# Nanobody mutants against a bacterial DOMON-like protein

The target is a bacterial DOMON-like domain-containing protein.

Target sequence: MTYSAALMPHPGTSCEAVRGIGARVSWTGDGGLAFTYLLKGNLAGVRIPPLRQSLRADRLWQHTCFEAFVAVKGGAAYREFNFAPSGEWAVYEFVNYRERAAAAAETLAPKLTVRSTRDSLELDAVINLDRLPAARPGARLKLALCAVIEEESGMLSYWALNHPPGQPDFHHPDAFALEMGPLDAVVVNESAMVKR

Starting nanobody, numbered sequentially: QVQLQESGGGLVQPGGSLRLSCAASGRTSSGGDLGWFRQAPGKGREFVASILGVADFTDYTDSVKGRFTISRDNAKNTMYLQMNNLKPEDTATYYCARAQGYIMPGDESYYDHWGQGTQVTVSS

A model of the two together, with the target as the first chain:
Amino acid sequence: MTYSAALMPHPGTSCEAVRGIGARVSWTGDGGLAFTYLLKGNLAGVRIPPLRQSLRADRLWQHTCFEAFVAVKGGAAYREFNFAPSGEWAVYEFVNYRERAAAAAETLAPKLTVRSTRDSLELDAVINLDRLPAARPGARLKLALCAVIEEESGMLSYWALNHPPGQPDFHHPDAFALEMGPLDAVVVNESAMVKR
Amino acid sequence: QVQLQESGGGLVQPGGSLRLSCAASGRTSSGGDLGWFRQAPGKGREFVASILGVADFTDYTDSVKGRFTISRDNAKNTMYLQMNNLKPEDTATYYCARAQGYIMPGDESYYDHWGQGTQVTVSS
Repeated sequence: MTYSAALMPHPGTSCEAVRGIGARVSWTGDGGLAFTYLLKGNLAGVRIPPLRQSLRADRLWQHTCFEAFVAVKGGAAYREFNFAPSGEWAVYEFVNYRERAAAAAETLAPKLTVRSTRDSLELDAVINLDRLPAARPGARLKLALCAVIEEESGMLSYWALNHPPGQPDFHHPDAFALEMGPLDAVVVNESAMVKR
Repeated sequence: QVQLQESGGGLVQPGGSLRLSCAASGRTSSGGDLGWFRQAPGKGREFVASILGVADFTDYTDSVKGRFTISRDNAKNTMYLQMNNLKPEDTATYYCARAQGYIMPGDESYYDHWGQGTQVTVSS
């Protein structure tokens, strides 16, 4: 099953260089998620971080960056994934709204692929959902799909499935606007076993 | 409130081409998701193609990949389906549809507005 959406710019944001951003998410066969982000526009007007090694890095959201937030429906905990066009990534664990978990996340690195042309940037990301808090067979997921786009001017624009009132806030519960599932008992068990 | 009008259907020989249009009228939000479905006599409605908002992110059912191309002209508020190398099994009533938010492209329940349909007949 594949889910698709257009990301909307935050109301106070200009999008001169970007015509649109699409996002697609689907289940992998081994209990993870596969994402595709497609940015269309005049990429000369967008700051795209150069390709680097696919390593963990912090503060990727200060520059052009695609993001996914994953929670079990009904739970307060969530996991944030950042995917930079450089191939760099980050994963953060939260026990509640903007409350970081005490222990560092022990997750497998996302696998990233990035392709660009003059008019488009495509980022594919595959993540593992092992040890997602409250995950169990039959549970459903709530997702936020987001992007931060840095224009050549240095101005940032914020793109999401849904923007709560006020300033941009990707962590807001209302931003988790996409529902997926339920988790398959067989797929969940295989993913947990692989991690061990 | 939102109205969708299809046009461009007709009778065509196998191997031929047609271009369907879907004009939207009424109040629309930018970035809405658009799709084409079709229904042959005695069968259920099936997904053909979709195009995501202004990103032009497209999906196709397997039987039309490489033959059909979905596109949109946002200035004219119009979606198109270019159908090439038509086959008798493409004979159906074609409907355009619109959704807000996210979709599963092959699931018609995500689409909240539908056109009246246009007939495409492919026969010798």

All structures and binding outcomes here are computed, not measured.

## L to I at position 52

Q: In the binder's CDR2, L52 packs against target S4 and A5. What does isoleucine do there?

A: It is predicted to be beneficial, and this mutant becomes the incumbent. I52 keeps both partners, while binder F57 trades target R24 for G20, I21 and K40. The different branching may let the loop settle better against these strands.

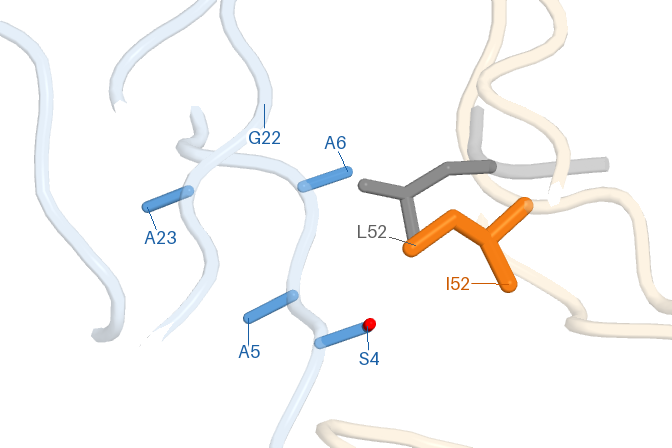
L to I at position 52 (old side chain gray, new orange) beside target S4, A5 and A6 (blue). Only one of the repeated predictions is pictured each time, with dashes for its possible hydrogen bonds; a bond that most other predictions lack is treated as absent in the text.

## G to L at position 53, I to M at position 103, Y to I at position 110

Q: Binder G53 grazes target A6. In CDR3, I103 makes a backbone-to-backbone hydrogen bond with target S4, and Y110 brushes target Y3. How does this mutant fare?

A: It ranks far lower, with no reliable binding pose. Leucine may crowd the space glycine left free, but no mutation can be blamed individually.

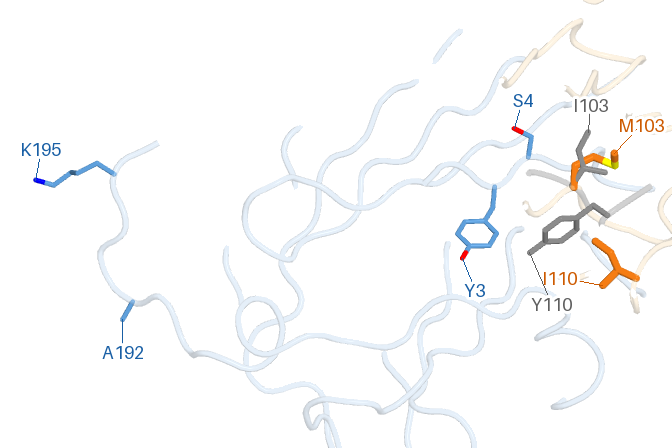
The mutations at positions 103 and 110, with target Y3 and S4.

## I to Q at position 52, A to Q at position 55, I to W at position 103

Q: Binder I52 rests on target S4 and A5, and I103 bonds to S4's backbone. Binder A55 touches target R19 and K40, with a backbone hydrogen bond to K40. What happens when all three change?

A: Binding is predicted to diminish sharply, and no convincing complex emerges. Longer polar side chains may fit poorly at 52 and 55, though the bulky tryptophan could equally be responsible.

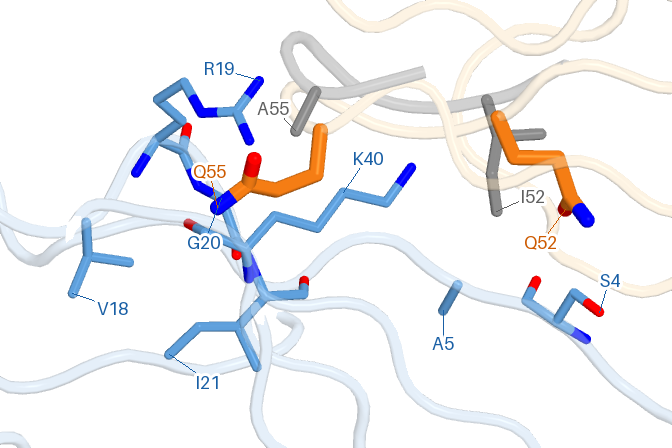
The mutations at positions 52 and 55, overlaid on the earlier pose, with target S4, A5, R19 and K40.

## P to E at position 105

Q: Binder P105 only skims target T2 and S4. What does an acidic residue change?

A: The mutation is predicted to be neutral, so the incumbent stays. E105 bonds backbone-to-backbone with target T2, hydrogen-bonds to S4 and forms a salt bridge with R24. The pose shifts, and binder D56 pairs with target K40, but binder A55 and F57 lose packing along target R19 to I21. Gains and losses may cancel.

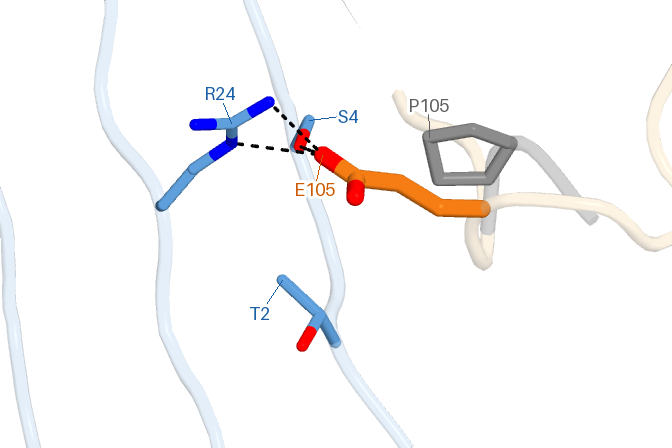
P to E at position 105, with target T2, S4 and R24.

## D to G at position 56, F to M at position 57, Y to L at position 110

Q: Binder D56 hydrogen-bonds through its backbone to target K40, F57 covers target G20, I21, G22, L38 and K40, and Y110 grazes target Y3. What is the outcome?

A: The combination is expected to hurt badly, leaving the binder's placement uncertain. Glycine might loosen CDR2, or CDR3 might need its tyrosine; the effects cannot be separated.

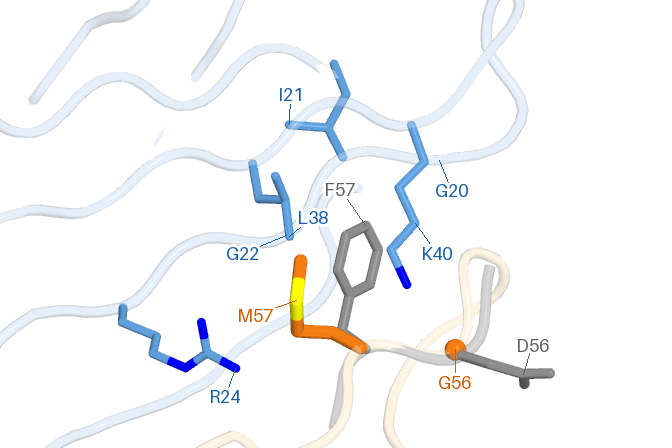
The mutations at positions 56 and 57, overlaid on the earlier pose, with target G20, L38 and K40.

## Y to N at position 102

Q: Binder Y102 packs against target Y3, A5 and L178 and hydrogen-bonds to the backbone of E179. How does asparagine compare?

A: It ranks about level and is not adopted. N102 retains only the contact with target A5, so the contacts do not explain the tie.

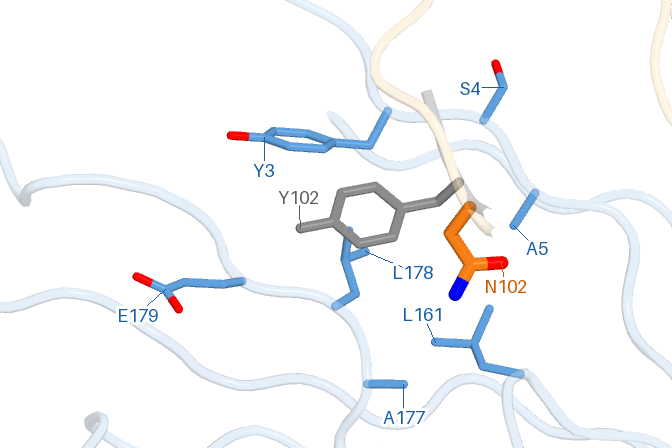
Y to N at position 102, with target Y3, A5, L178 and E179.

## F to Y at position 57, D to W at position 107, Y to N at position 110

Q: Binder F57 lies across target G20 to G22, L38 and K40. D107 has no lasting target contact, and Y110 lightly touches target Y3. Where does this mutant rank?

A: Far lower, without a dependable pose. The added hydroxyl may be awkward to bury against the target, or the other mutations may reshape CDR3.

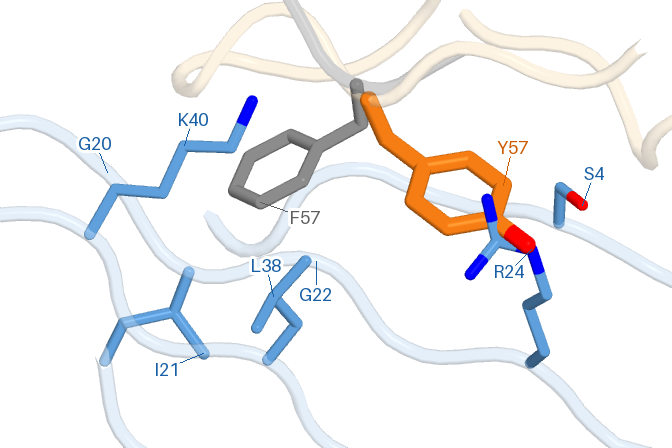
F to Y at position 57, overlaid on the earlier pose, with target G20, G22, L38 and K40.

## D to E at position 56, F to W at position 57, Y to N at position 110

Q: Binder D56 bonds through its backbone to target K40, F57 covers the patch around target G22 and L38, and Y110 skims target Y3. What follows from these replacements?

A: They are predicted to be strongly deleterious, again yielding no credible pose. Tryptophan may be too large. Every mutant lacking Y110 so far has ranked far lower, suggesting that it supports the loop, although it never changes alone.

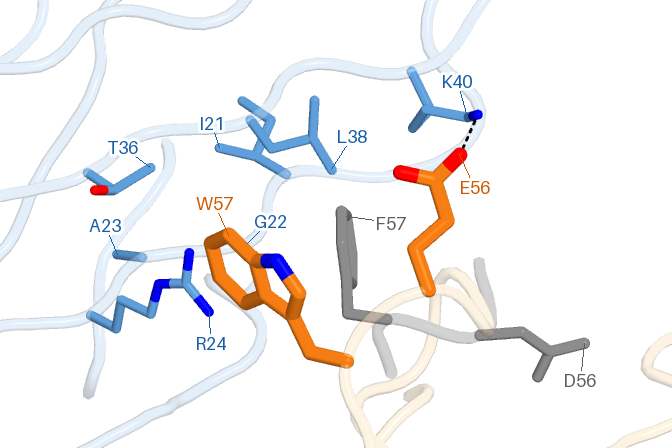
The mutations at positions 56 and 57, with target G22, R24, L38 and K40.

## M to V at position 104, G to E at position 106

Q: Binder M104 packs against target M1 and Y3, while G106 makes no consistent contact. What does this pair do?

A: It is predicted to boost binding and becomes the incumbent. V104 keeps the same partners, and E106 just reaches target M1 and T2. Valine, which favors extended backbones, may steady the pairing beside it, but either mutation could account for the gain.

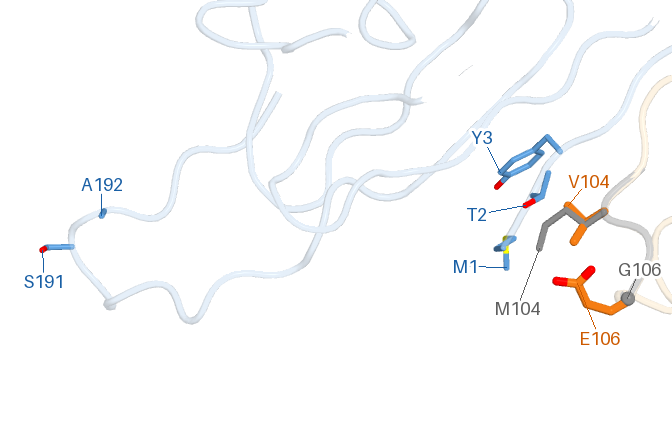
The mutations at positions 104 and 106, with target M1, T2 and Y3.

## D to N at position 33, V to S at position 54, F to M at position 57

Q: In the binder's CDR1, D33 has no steady partner. V54 grazes target R19, and F57 covers target G20 to G22, L38 and K40. How does this mutant compare?

A: It is expected to help, and all three mutations are carried forward. N33 brushes target A6, S54 packs against R19 with a backbone hydrogen bond, and M57 lies on G22, A23, R24 and L38. Binder I52 moves from target S4 to A6, while A55 gains target I21 but loses its bond to K40.

The new bond or methionine's flexibility may contribute. Methionine at 57 is evidently compatible with this pose, despite its earlier showing with other mutations.

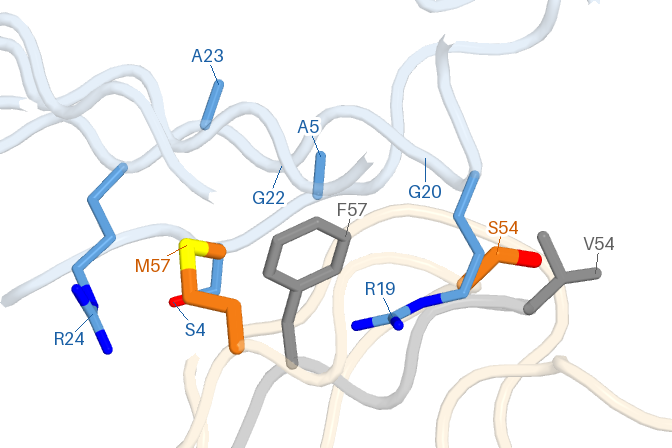
The mutations at positions 54 and 57, with target R19, G22, A23 and R24.

## D to E at position 56

Q: Binder D56 now only brushes target R19. Does a longer acid matter?

A: The change is predicted to be neutral and is left behind. E56 finds no steady partner, and binder I52 regains target S4. This side chain probably contributes little here.

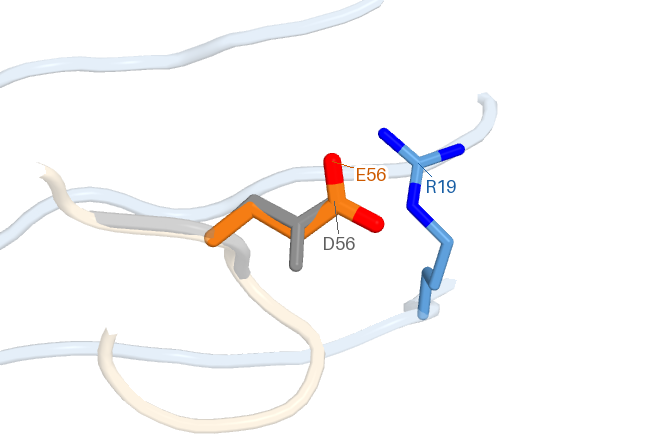
D to E at position 56, with target R19.

## D to E at position 59

Q: Binder D59 forms a salt bridge with target R24 and a hydrogen bond with target S4. How does glutamate fare?

A: It ranks about the same, leaving the incumbent in place. E59 keeps the salt bridge and loses the hydrogen bond, suggesting that charge matters more than length.

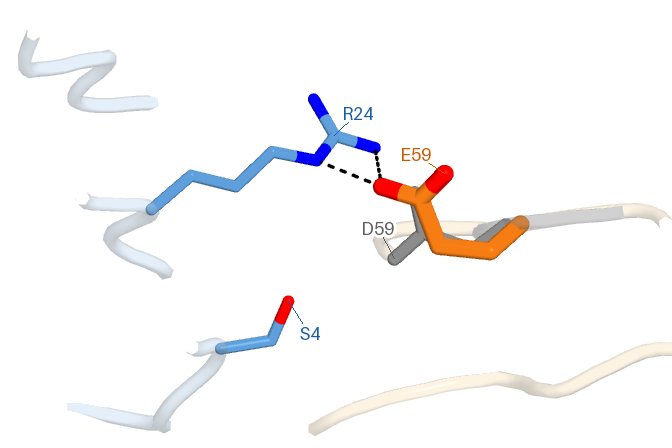
D to E at position 59, with target S4 and R24.

## S to V at position 54, V to P at position 104

Q: Binder S54 packs against target R19 and bonds to it through the backbone, while V104 rests on target M1 and Y3. What results from changing both?

A: The pair is predicted to destabilize the complex severely. Both positions keep their packing, but the bond to R19 disappears. Binder Y102 also loses its bond to target E179, and A55 leaves target G20. Valine at 54 served in earlier incumbents, so proline's backbone restriction is the likelier, though unproven, cause.

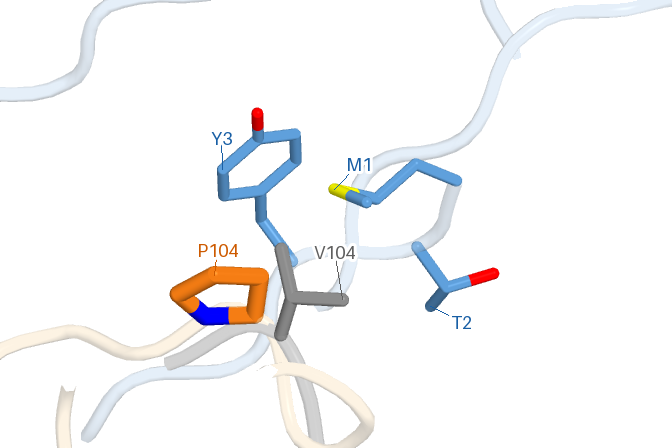
V to P at position 104, with target M1, T2 and Y3.

## I to V at position 103

Q: Binder I103 pairs backbone-to-backbone with target S4. What does a shorter side chain do?

A: Binding is predicted to be essentially unchanged, and I103 stays. V103 preserves the bond, although CDR2 packing shifts a little. Both residues are β-branched and probably support the same extended backbone.

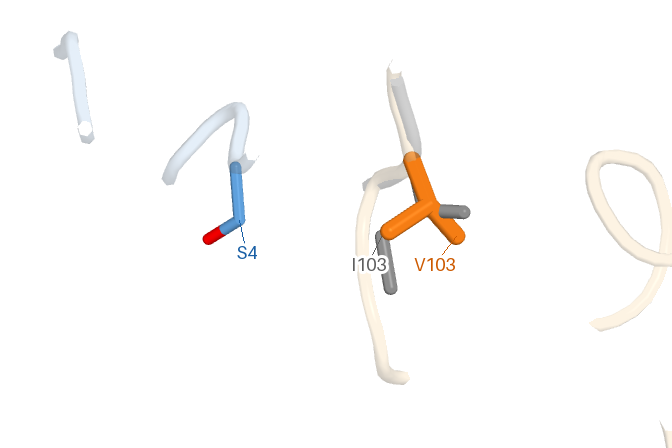
I to V at position 103, with target S4.

## A to I at position 55, V to A at position 104

Q: Binder A55 sits against target G20, I21 and K40, and V104 against target M1 and Y3. What happens when one grows and the other shrinks?

A: The mutant ranks lower and is dropped. I55 loses target I21, and binder S54 trades packing on target R19 for a bond to its backbone. A104 keeps its partners. Crowding at 55 or thinner packing at 104 could be responsible.

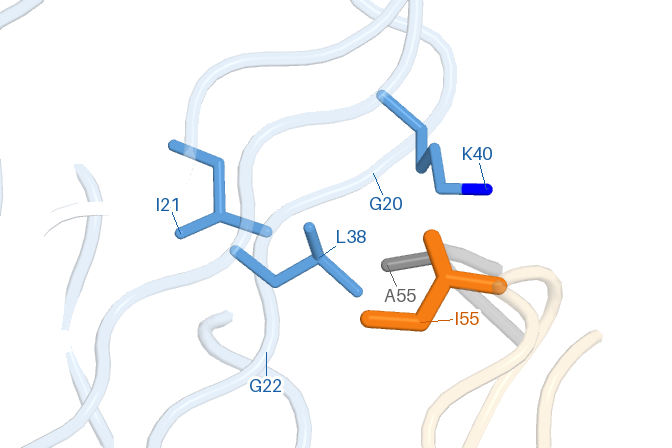
A to I at position 55, with target G20, I21 and K40.

## Y to F at position 102

Q: Binder Y102 packs against target Y3, A5, A177 and L178 and hydrogen-bonds to the backbone of E179. What does removing its hydroxyl do?

A: It is predicted to be deleterious, so Y102 stays. F102 loses target A177 and the E179 bond. Yet asparagine lost that bond without penalty in an earlier incumbent, so this site may prefer a polar group, or its needs may depend on the other mutations.

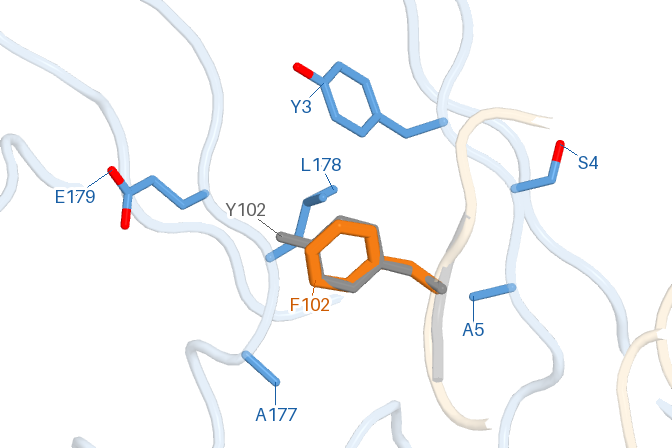
Y to F at position 102, with target Y3, A177, L178 and E179.

## The final design and what the target wants

The best design carries N33, I52, S54, M57, V104 and E106. It ranks far higher than the start, with a confidently predicted interface.

Final sequence: QVQLQESGGGLVQPGGSLRLSCAASGRTSSGGNLGWFRQAPGKGREFVASIIGSADMTDYTDSVKGRFTISRDNAKNTMYLQMNNLKPEDTATYYCARAQGYIVPEDESYYDHWGQGTQVTVSS

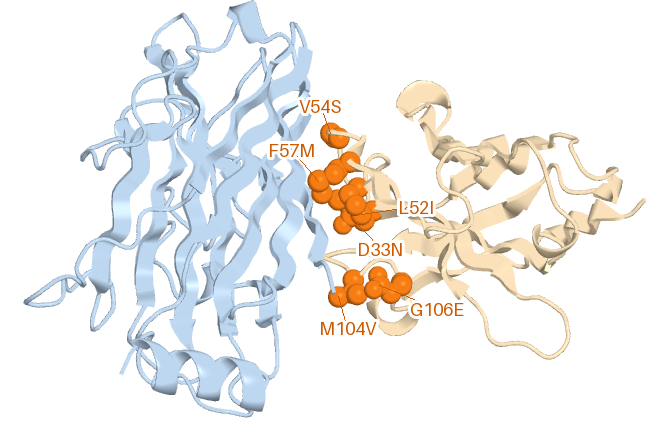
The final complex, with the target pale blue, the binder pale orange and the changed side chains as orange spheres.

In the binder's CDR2, the predictions favor isoleucine at 52 against target A5 and A6, small residues at 54 and 55 along target R19 to I21, and methionine at 57 over target G22 to R24 and L38. Target R24 is held by the backbone of binder T58 and an acid at 59, either aspartate or glutamate.

In CDR3, they favor tyrosine at 102 reaching target E179, isoleucine or valine at 103 pairing with target S4, and valine at 104 against target M1 and Y3.

They disfavor phenylalanine at 102. On the weaker evidence of combined mutations, they also argue against proline at 104, added bulk at 53, 55 or 103, larger aromatics at 57, and replacing Y110.